# Designing a nanobody against a Deinococcus phospholipase A2

A tryptophan sits in a loop on the surface of this target, a phospholipase A2 from an unclassified Deinococcus. That loop, the start of the chain and a hydrophobic helical patch form the site for a nanobody binder. Every structure and binding effect described here comes from computation, and none is an experimental finding.

Target sequence: MAVVKRLGWGTPEAFAAARPRLEPLWPALDWENNGCSTPQGLGLGYRDDFAPACVVHDFAYHNLRVLEPTAANRRASDEAFRVNLRAICARKALAARPACLSAAEAYYRAVRVRGHTRFAPGT

Starting nanobody: QVQLVESGGGLVQAGGSLRLSCAASGITSGIVIMAWYRQDPGKQRALVARIVKRGITNYDDSVKGRFTISRDNAKNTVHLQMNSLKPEDTAVYYCNALNLELEESYWGQGTQVTVSS

Computed backbone of the complex, before any changes:
Amino acid sequence: MAVVKRLGWGTPEAFAAARPRLEPLWPALDWENNGCSTPQGLGLGYRDDFAPACVVHDFAYHNLRVLEPTAANRRASDEAFRVNLRAICARKALAARPACLSAAEAYYRAVRVRGHTRFAPGT
Amino acid sequence: QVQLVESGGGLVQAGGSLRLSCAASGITSGIVIMAWYRQDPGKQRALVARIVKRGITNYDDSVKGRFTISRDNAKNTVHLQMNSLKPEDTAVYYCNALNLELEESYWGQGTQVTVSS
Repeated sequence: MAVVKRLGWGTPEAFAAARPRLEPLWPALDWENNGCSTPQGLGLGYRDDFAPACVVHDFAYHNLRVLEPTAANRRASDEAFRVNLRAICARKALAARPACLSAAEAYYRAVRVRGHTRFAPGT
Repeated sequence: QVQLVESGGGLVQAGGSLRLSCAASGITSGIVIMAWYRQDPGKQRALVARIVKRGITNYDDSVKGRFTISRDNAKNTVHLQMNSLKPEDTAVYYCNALNLELEESYWGQGTQVTVSS
């Protein structure tokens, strides 16, 4: 369990660095993702920018919903998502950050409001 | 250490059935996912079905409705019931088990399934 949380609640960079070694080692974990799909996928012109954060969030949802499906784990996955979205915005030019941060908050709120349907066991 | 031993493979006519079994021995507490994979010549292993300790199952789309994975937690055994077999189901089938607490994954030796037309 610790490894699933470490990856799924970590950064997109740490996830991408670990995946080539860990996916072959633990192929029975769910490594599939849909990028920034519903509920993550509001668009707003940020779908590609936020894709790395969406990949990590998908990993957390897909594995925790079958291994340890608690409201606390969903909340932790969503908070890690928010942190990752905001980190993506912090790398943009100063003038672009306010619009990016507004989109990041909208993406986070979408998973808070609608993510419970994707976090249900067996889905 | 954990050892996985597969059995139940063989030759069967199209439309027939086989039941694969995989028995885990050794320190098996902490095994939370057991799965069946298949390997075609020259390709990487592909997931066929998996079952978590809680009983939740997932299947590859090509086998849904024909294959059933089941787990006997008391015996640490996983089964794959393979019905309505087709020649394209011919492959080596491997059992896999994942222990998340020890961060370990285990493979069986593989069992050949051959479906003749």

Residues are numbered sequentially along each chain, without an antibody numbering scheme. All edits are to the binder.

At the start, the binder's CDR3 lies against the target's Trp26 and N-terminal residues, while CDR1 and CDR2 cover the target's Leu67 and Val66. The binder's Tyr37, Arg50, Glu103 and Ser105 hydrogen-bond to the target backbone from Leu25 to Ala28, and framework residues Tyr37 and Trp107 rest against the target's Pro27.

## Design 1: V52L

V52L lengthens a CDR2 valine that touches the target's Val66. Predicted binding is weaker, and the edit is dropped. The model cannot place this binder reliably, so there are no contacts to explain why, but extra hydrophobic bulk alone does not seem to be enough.

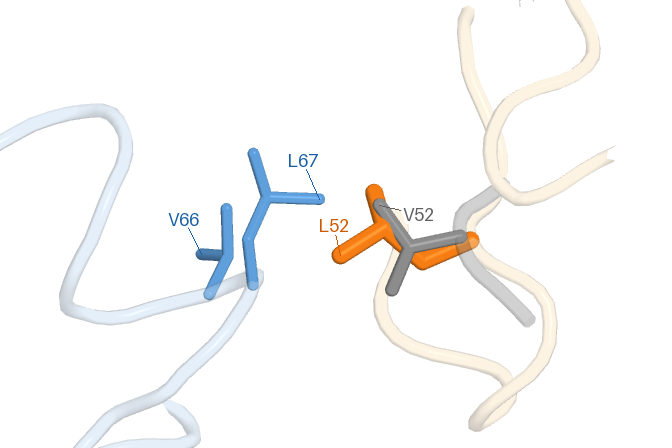
V52L beside the target's Val66 and Leu67, with the old side chain gray, the new one orange and target residues blue. In every panel, a dashed line is a polar contact in that particular model; the text goes by what most predictions agree on, which may be fewer bonds.

## Design 2: L98P and L100W

Both edits fall in CDR3, where Leu98 meets the target's Trp26, Ala28 and Leu29, and Leu100 meets Met1, Val4 and Leu67. The pair weakens predicted binding and is discarded. No dependable pose emerges. Proline may distort the loop, or tryptophan may crowd its neighbors.

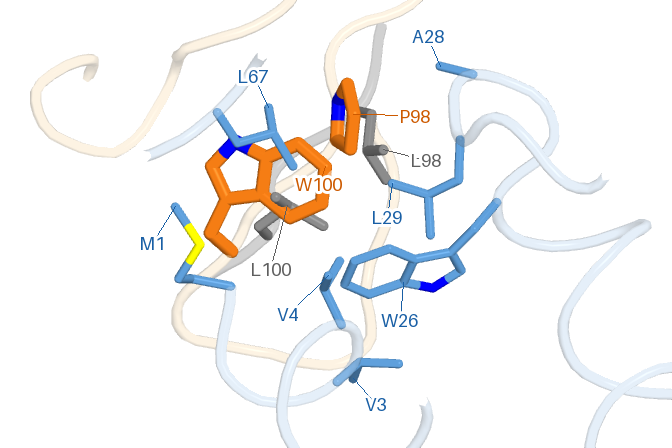
L98P and L100W near the target's Met1, Trp26, Leu29 and Leu67.

## Design 3: I56F and L98V

I56F puts a ring in place of a CDR2 isoleucine touching the target's Val66 and Pro121, while L98V shortens the leucine beside the target's Trp26. Binding is predicted to be weaker, so the starting design stays. The docking is uncertain. Valine may fall short of the target loop, but the phenylalanine could equally be responsible.

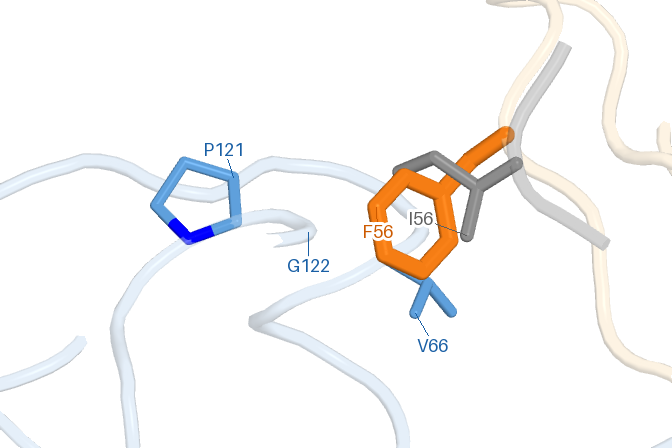
I56F with the target's Val66, Pro121 and Gly122.

## Design 4: R54K and S105R

Arg54 in CDR2 leans on the target's Pro69, and Ser105 in CDR3 hydrogen-bonds to the backbone of its Leu25. With R54K and S105R, predicted binding is weaker, and neither is kept. The model settles on no clear arrangement. Lysine preserves the charge at 54, so replacing the small serine is the more drastic change, though its effect is not isolated.

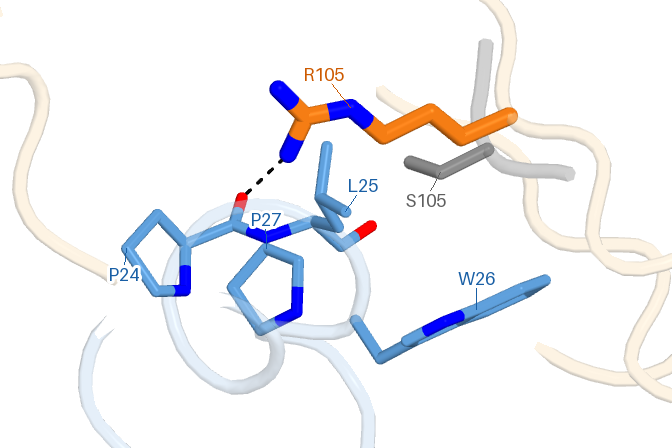
S105R beside the target loop from Pro24 to Pro27.

## Design 5: V52Y

V52Y places an aromatic ring where valine touches the target's Val66. Predicted binding is much stronger, making this the best design so far.

Tyr52 reaches both Val66 and Leu67. Elsewhere, the binder's Ile33 gains contact with the target's Leu29, and Arg50 with its Asp30. A broad, flat ring probably covers the helical patch in a way that neither valine nor leucine can, and may seat the neighboring residues more closely.

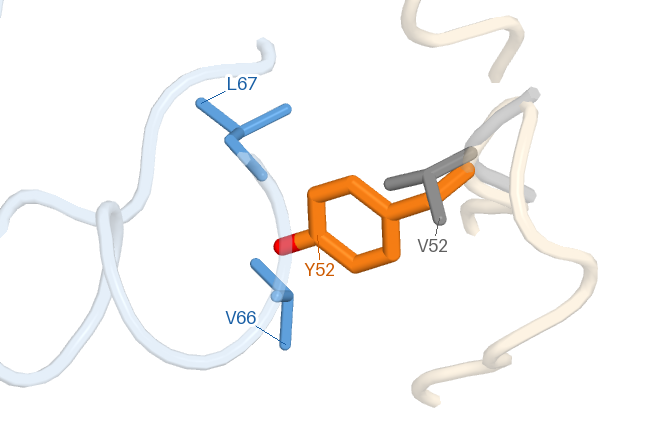
V52Y next to the target's Val66 and Leu67.

## Design 6: L98F

With Tyr52 in place, L98F enlarges the leucine lying against the target's Trp26 and Leu29. Predicted binding is essentially unchanged, and the edit is not adopted. Phe98 keeps the same partners, while the binder's Leu100 loses touch with the target's Val4. The ring seems to fit without adding a net benefit.

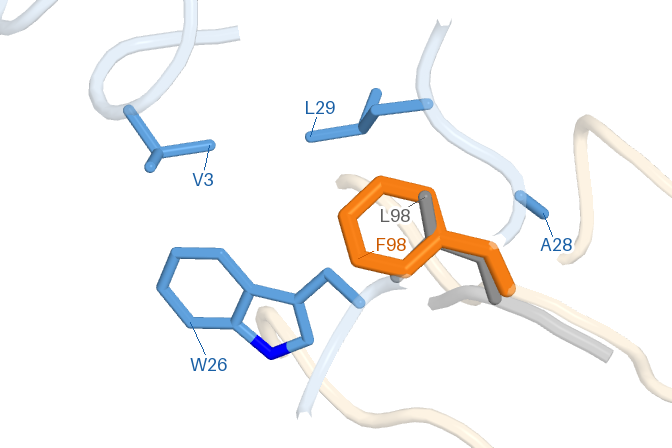
L98F among the target's Val3, Trp26, Ala28 and Leu29.

## Design 7: S105W

S105W swaps the serine bonded to the target's Leu25 backbone for the largest side chain. On its own, it makes predicted binding much weaker and is rejected. No trustworthy complex results. Tryptophan probably cannot reproduce the short hydroxyl's hydrogen bond and may be too bulky so near the loop.

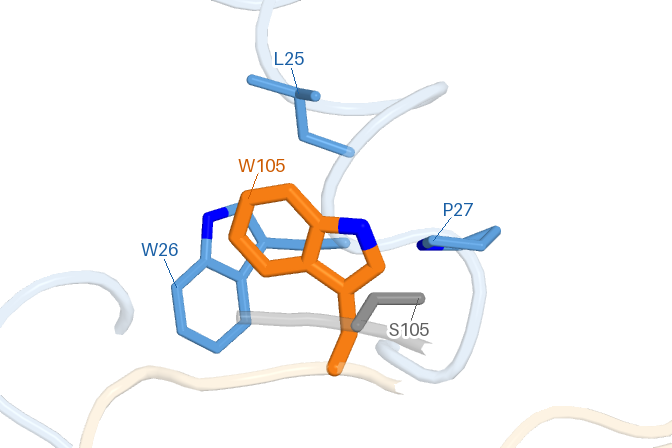
S105W with the target's Leu25, Trp26 and Pro27.

## Design 8: R50E

Arg50 in CDR2 hydrogen-bonds to the backbone of the target's Ala28 and Leu29 and forms a salt bridge with its Asp30. R50E reverses the charge. Predicted binding becomes much weaker, so arginine stays. Although the variant has no reliable pose, the chemistry suggests a reason: glutamate cannot donate hydrogen bonds to backbone carbonyls, and it should repel Asp30.

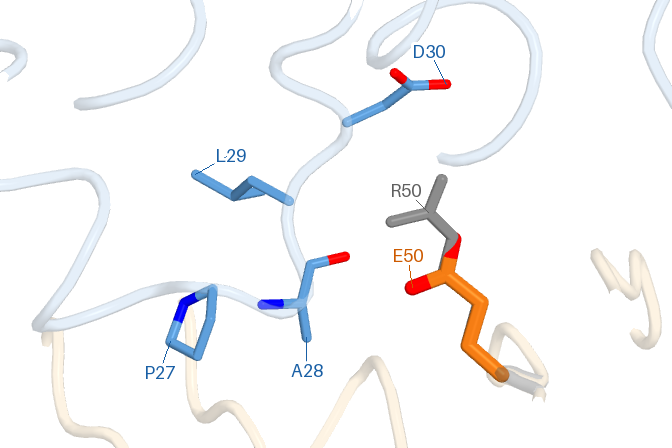
R50E, laid onto the earlier design's pose, beside the target's Pro27 to Asp30.

## Design 9: I56D and L98F

I56D makes the residue touching the target's Val66 and Pro121 acidic, and L98F again puts a ring beside its Trp26 and Leu29. Together they give stronger predicted binding, and both join Tyr52 in the best design so far.

Asp56 keeps Val66 but leaves Pro121. Phe98 retains its partners, and the binder's Leu100 again loses Val4. Since L98F alone was neutral, the gain probably comes from I56D, by itself or in combination. The contacts do not show why.

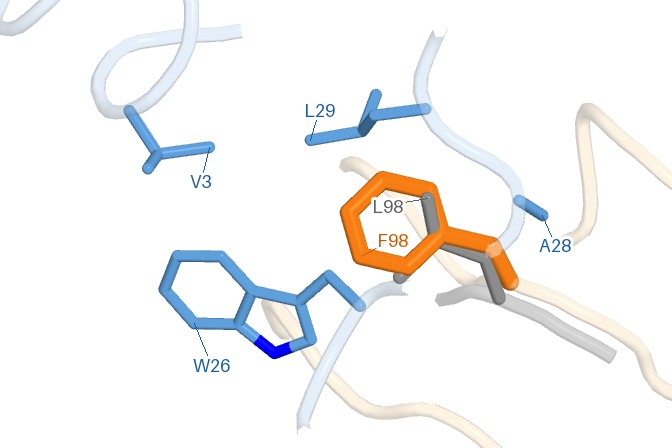
L98F with the target's Val3, Trp26, Ala28 and Leu29.

## Design 10: S105I

In the current model, Ser105 rests against the target's Trp26, and S105I makes it hydrophobic. The result is much weaker predicted binding, and serine is retained. The binder's placement becomes uncertain. Like tryptophan, isoleucine adds bulk and removes the hydroxyl, which suggests that a small polar group matters here even beside an aromatic neighbor.

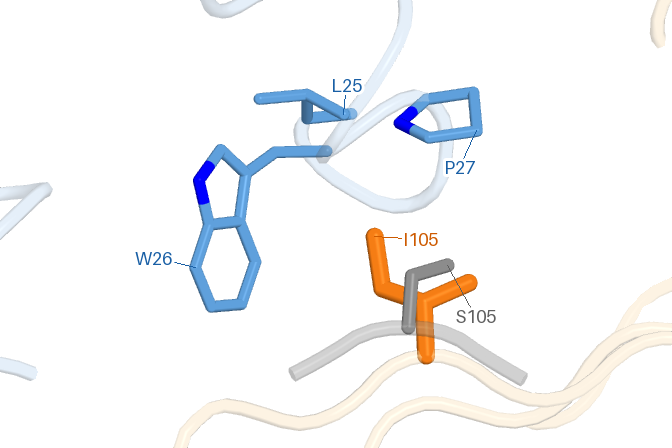
S105I near the target's Leu25, Trp26 and Pro27.

## Design 11: F98G and L100K

F98G removes the side chain against the target's Trp26 and Leu29, while L100K puts a charge on the residue touching its Met1. Predicted binding is far weaker, and both are dropped. The model finds no convincing fit. Either edit could strip hydrophobic cover from the site, and glycine may also loosen CDR3.

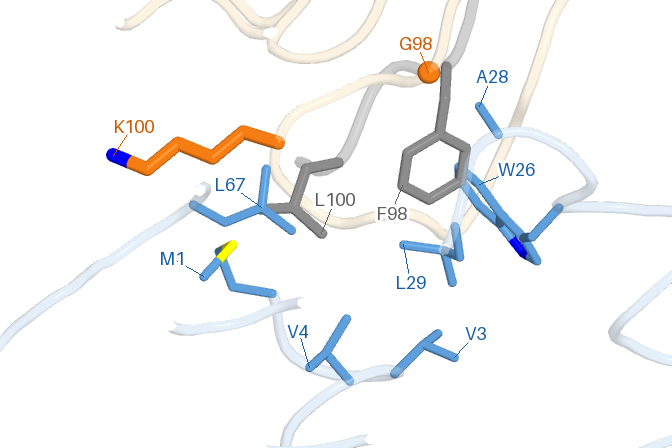
F98G and L100K near the target's Met1, Val3, Trp26 and Leu29.

## Design 12: V32A and L100I

V32A trims a CDR1 valine touching the target's Leu67, and L100I reshapes the leucine against its Met1. Predicted binding is stronger, so this becomes the best design so far.

Ala32 only grazes Leu67, and Ile100 still meets Met1. These contacts do not account for the gain, and neither edit can be credited separately. A subtle easing of the fit is one possibility.

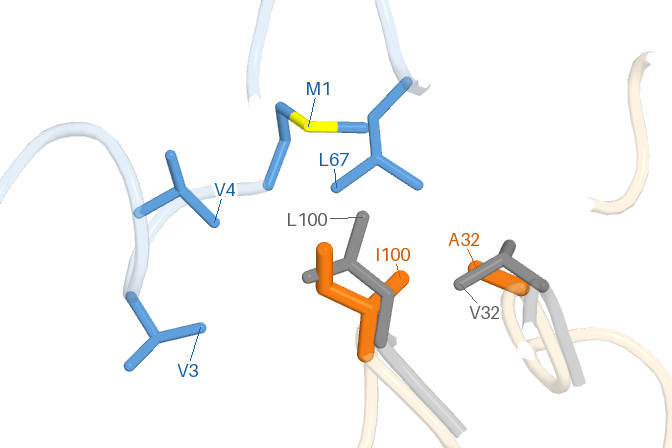
V32A and L100I with the target's Met1, Val3, Val4 and Leu67.

## Design 13: R54Y and E103M

R54Y replaces the arginine beside the target's Pro69. E103M replaces a CDR3 glutamate that touches the target's Val3 and Trp26, forms a salt bridge with Arg6, and hydrogen-bonds through its backbone to Trp26. This pair makes predicted binding much weaker and is set aside. The pose is unresolved. Losing the salt bridge is a plausible cause, although Tyr54 may contribute.

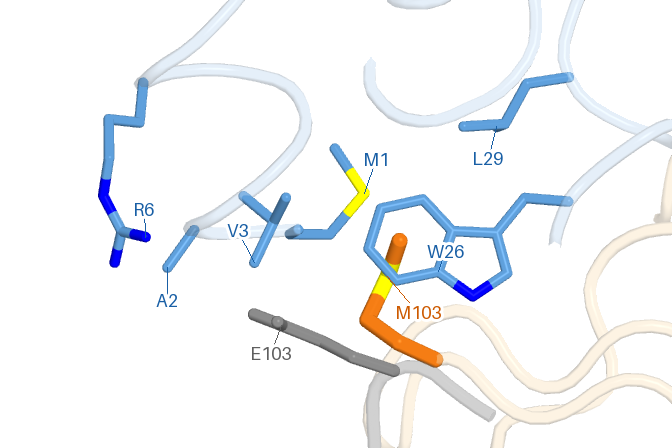
E103M near the target's Val3, Arg6 and Trp26.

## Design 14: R50Q and S105N

R50Q and S105N put amides at two positions that hydrogen-bond to the target backbone, Arg50 at Ala28 and Leu29, and Ser105 at Leu25. Binding is predicted to be much weaker, and neither edit is carried forward.

Gln50 keeps the Ala28 bond but loses Leu29 and the contact with Asp30. Asn105 merely brushes Leu25 and Pro27. The binder's Tyr37 lets go of Pro27, and Ile33 of Leu29. New contacts, from Phe98 to the target's Ala28 and from the Ile100 backbone to Met1, do not compensate. Polarity alone seems insufficient, probably because these bonds need the right reach and geometry.

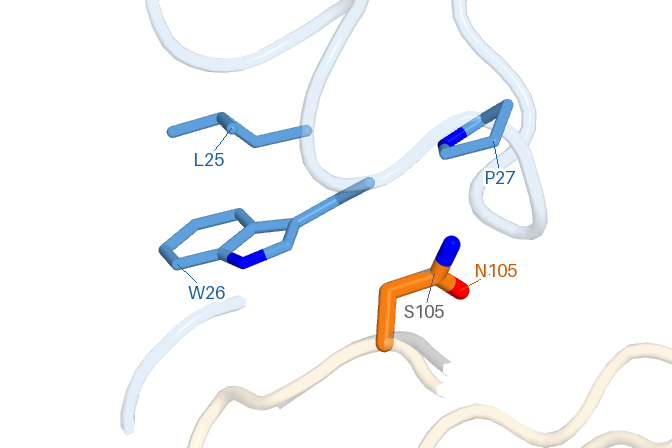
S105N beside the target's Leu25, Trp26 and Pro27.

## Design 15: N96Q and S105K

N96Q lengthens a CDR3 asparagine that skims the target's Ala28, and S105K replaces the serine bonded to its Leu25. Much weaker predicted binding follows, so both are discarded. No credible pose is found. A long lysine fits the pattern of poor substitutes at 105, leaving the effect of Gln96 unknown.

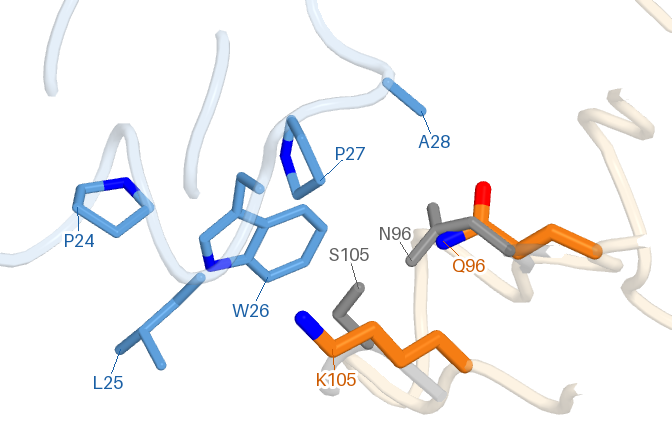
N96Q and S105K along the target's Pro24 to Ala28.

## Design 16: N99D

N99D adds a negative charge at a CDR3 position with no lasting target contact. Predicted binding is weaker, and asparagine stays. Asp99 makes no consistent contact either, so any explanation is indirect, perhaps a change in loop shape or repulsion from the binder's nearby glutamates.

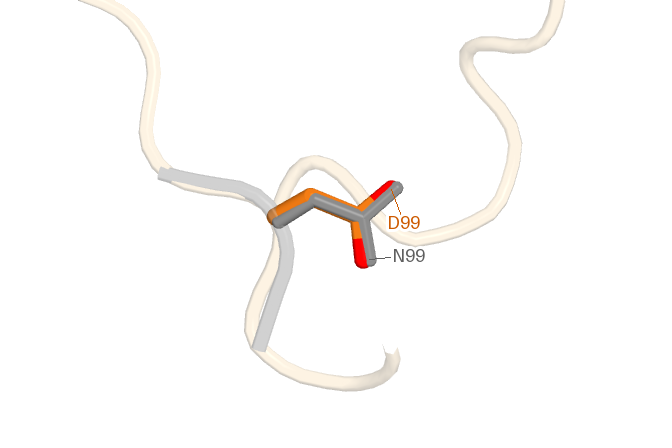
N99D, with no target residue close enough to be drawn.

## Design 17: Y52K and E104D

Y52K replaces the ring over the target's Val66 and Leu67, while E104D shortens a CDR3 glutamate that just reaches its Trp26. Predicted binding is much weaker, and the edits are rejected. The model cannot dock this variant with certainty. Given the earlier gain from tyrosine, losing the ring is the likelier cause, though Asp104 is not tested alone.

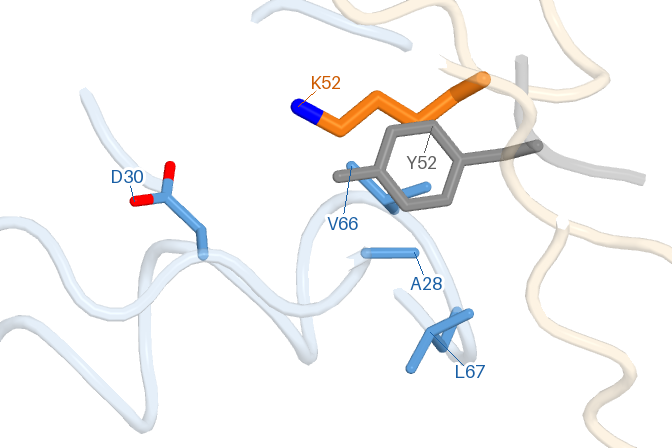
Y52K near the target's Ala28, Asp30, Val66 and Leu67.

## Design 18: F98Y and I100S

F98Y adds a hydroxyl to the ring touching the target's Val3, Trp26 and Leu29, and I100S shrinks the residue against its Met1. The pair gives weaker predicted binding and is not kept.

Tyr98 holds Trp26 and Leu29 but loses Val3. Ser100 trades side-chain contact with Met1 for a backbone hydrogen bond. The binder's Glu103 gains a bond to the target's Ala2 backbone but loses its Arg6 salt bridge and its packing against Trp26. Added polarity may unsettle this largely hydrophobic corner.

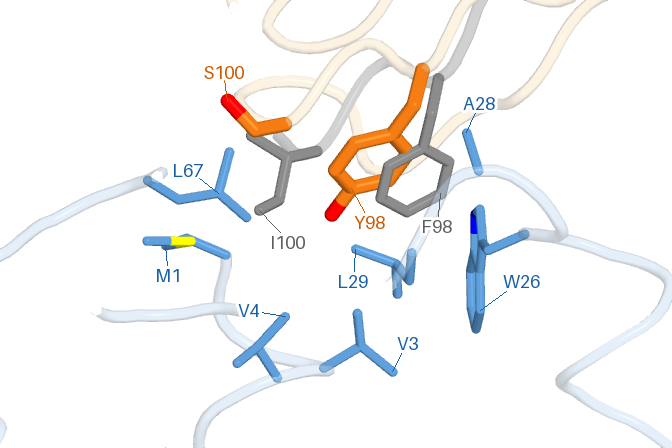
F98Y and I100S near the target's Met1, Val3, Trp26 and Leu29.

## The final design

Design 12 is the best overall, carrying V32A, V52Y, I56D, L98F and L100I. Its predicted binding is much stronger than that of the starting nanobody, and its interface is modelled with confidence.

Final sequence: QVQLVESGGGLVQAGGSLRLSCAASGITSGIAIMAWYRQDPGKQRALVARIYKRGDTNYDDSVKGRFTISRDNAKNTVHLQMNSLKPEDTAVYYCNAFNIELEESYWGQGTQVTVSS

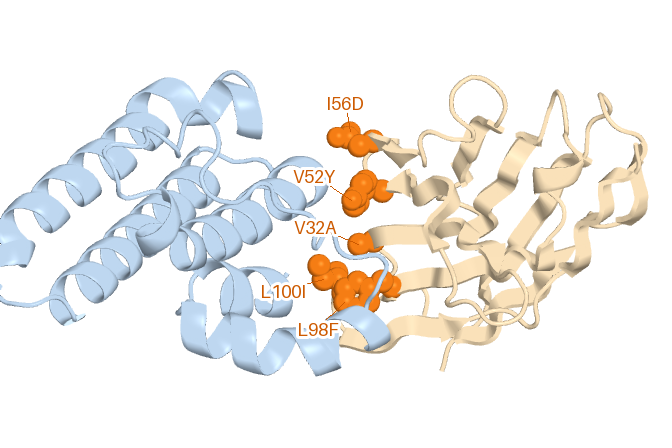
The final complex, with the target pale blue, the binder pale orange and the side chains that differ from the start as orange spheres.

## What this target wants from a binder

The predictions favor an aromatic ring at binder position 52, where tyrosine spans the target's Val66 and Leu67. They also favor hydrophobic cover from CDR3, with phenylalanine or leucine at 98 against Trp26 and Leu29, and isoleucine or leucine at 100 against Met1. Asp56 and Ala32 belong to favored combinations, for reasons that remain unclear.

Along the target loop, the predictions favor Arg50 for its backbone hydrogen bonds and its charge near Asp30, and the small hydroxyl of Ser105 beside Leu25. Glu103, paired with the target's Arg6, looks worth preserving, although it was only changed alongside another edit. The binder's Ile33, Tyr37 and Trp107 also line the interface but were never varied.

The predictions argue against leucine at 52, acidic residues at 50 or 99, and larger side chains at 105. With less certainty, because the edits came in pairs, they also disfavor lysine at 52, glutamine at 50, and shrinking or adding polarity to the hydrophobic residues at 98 and 100.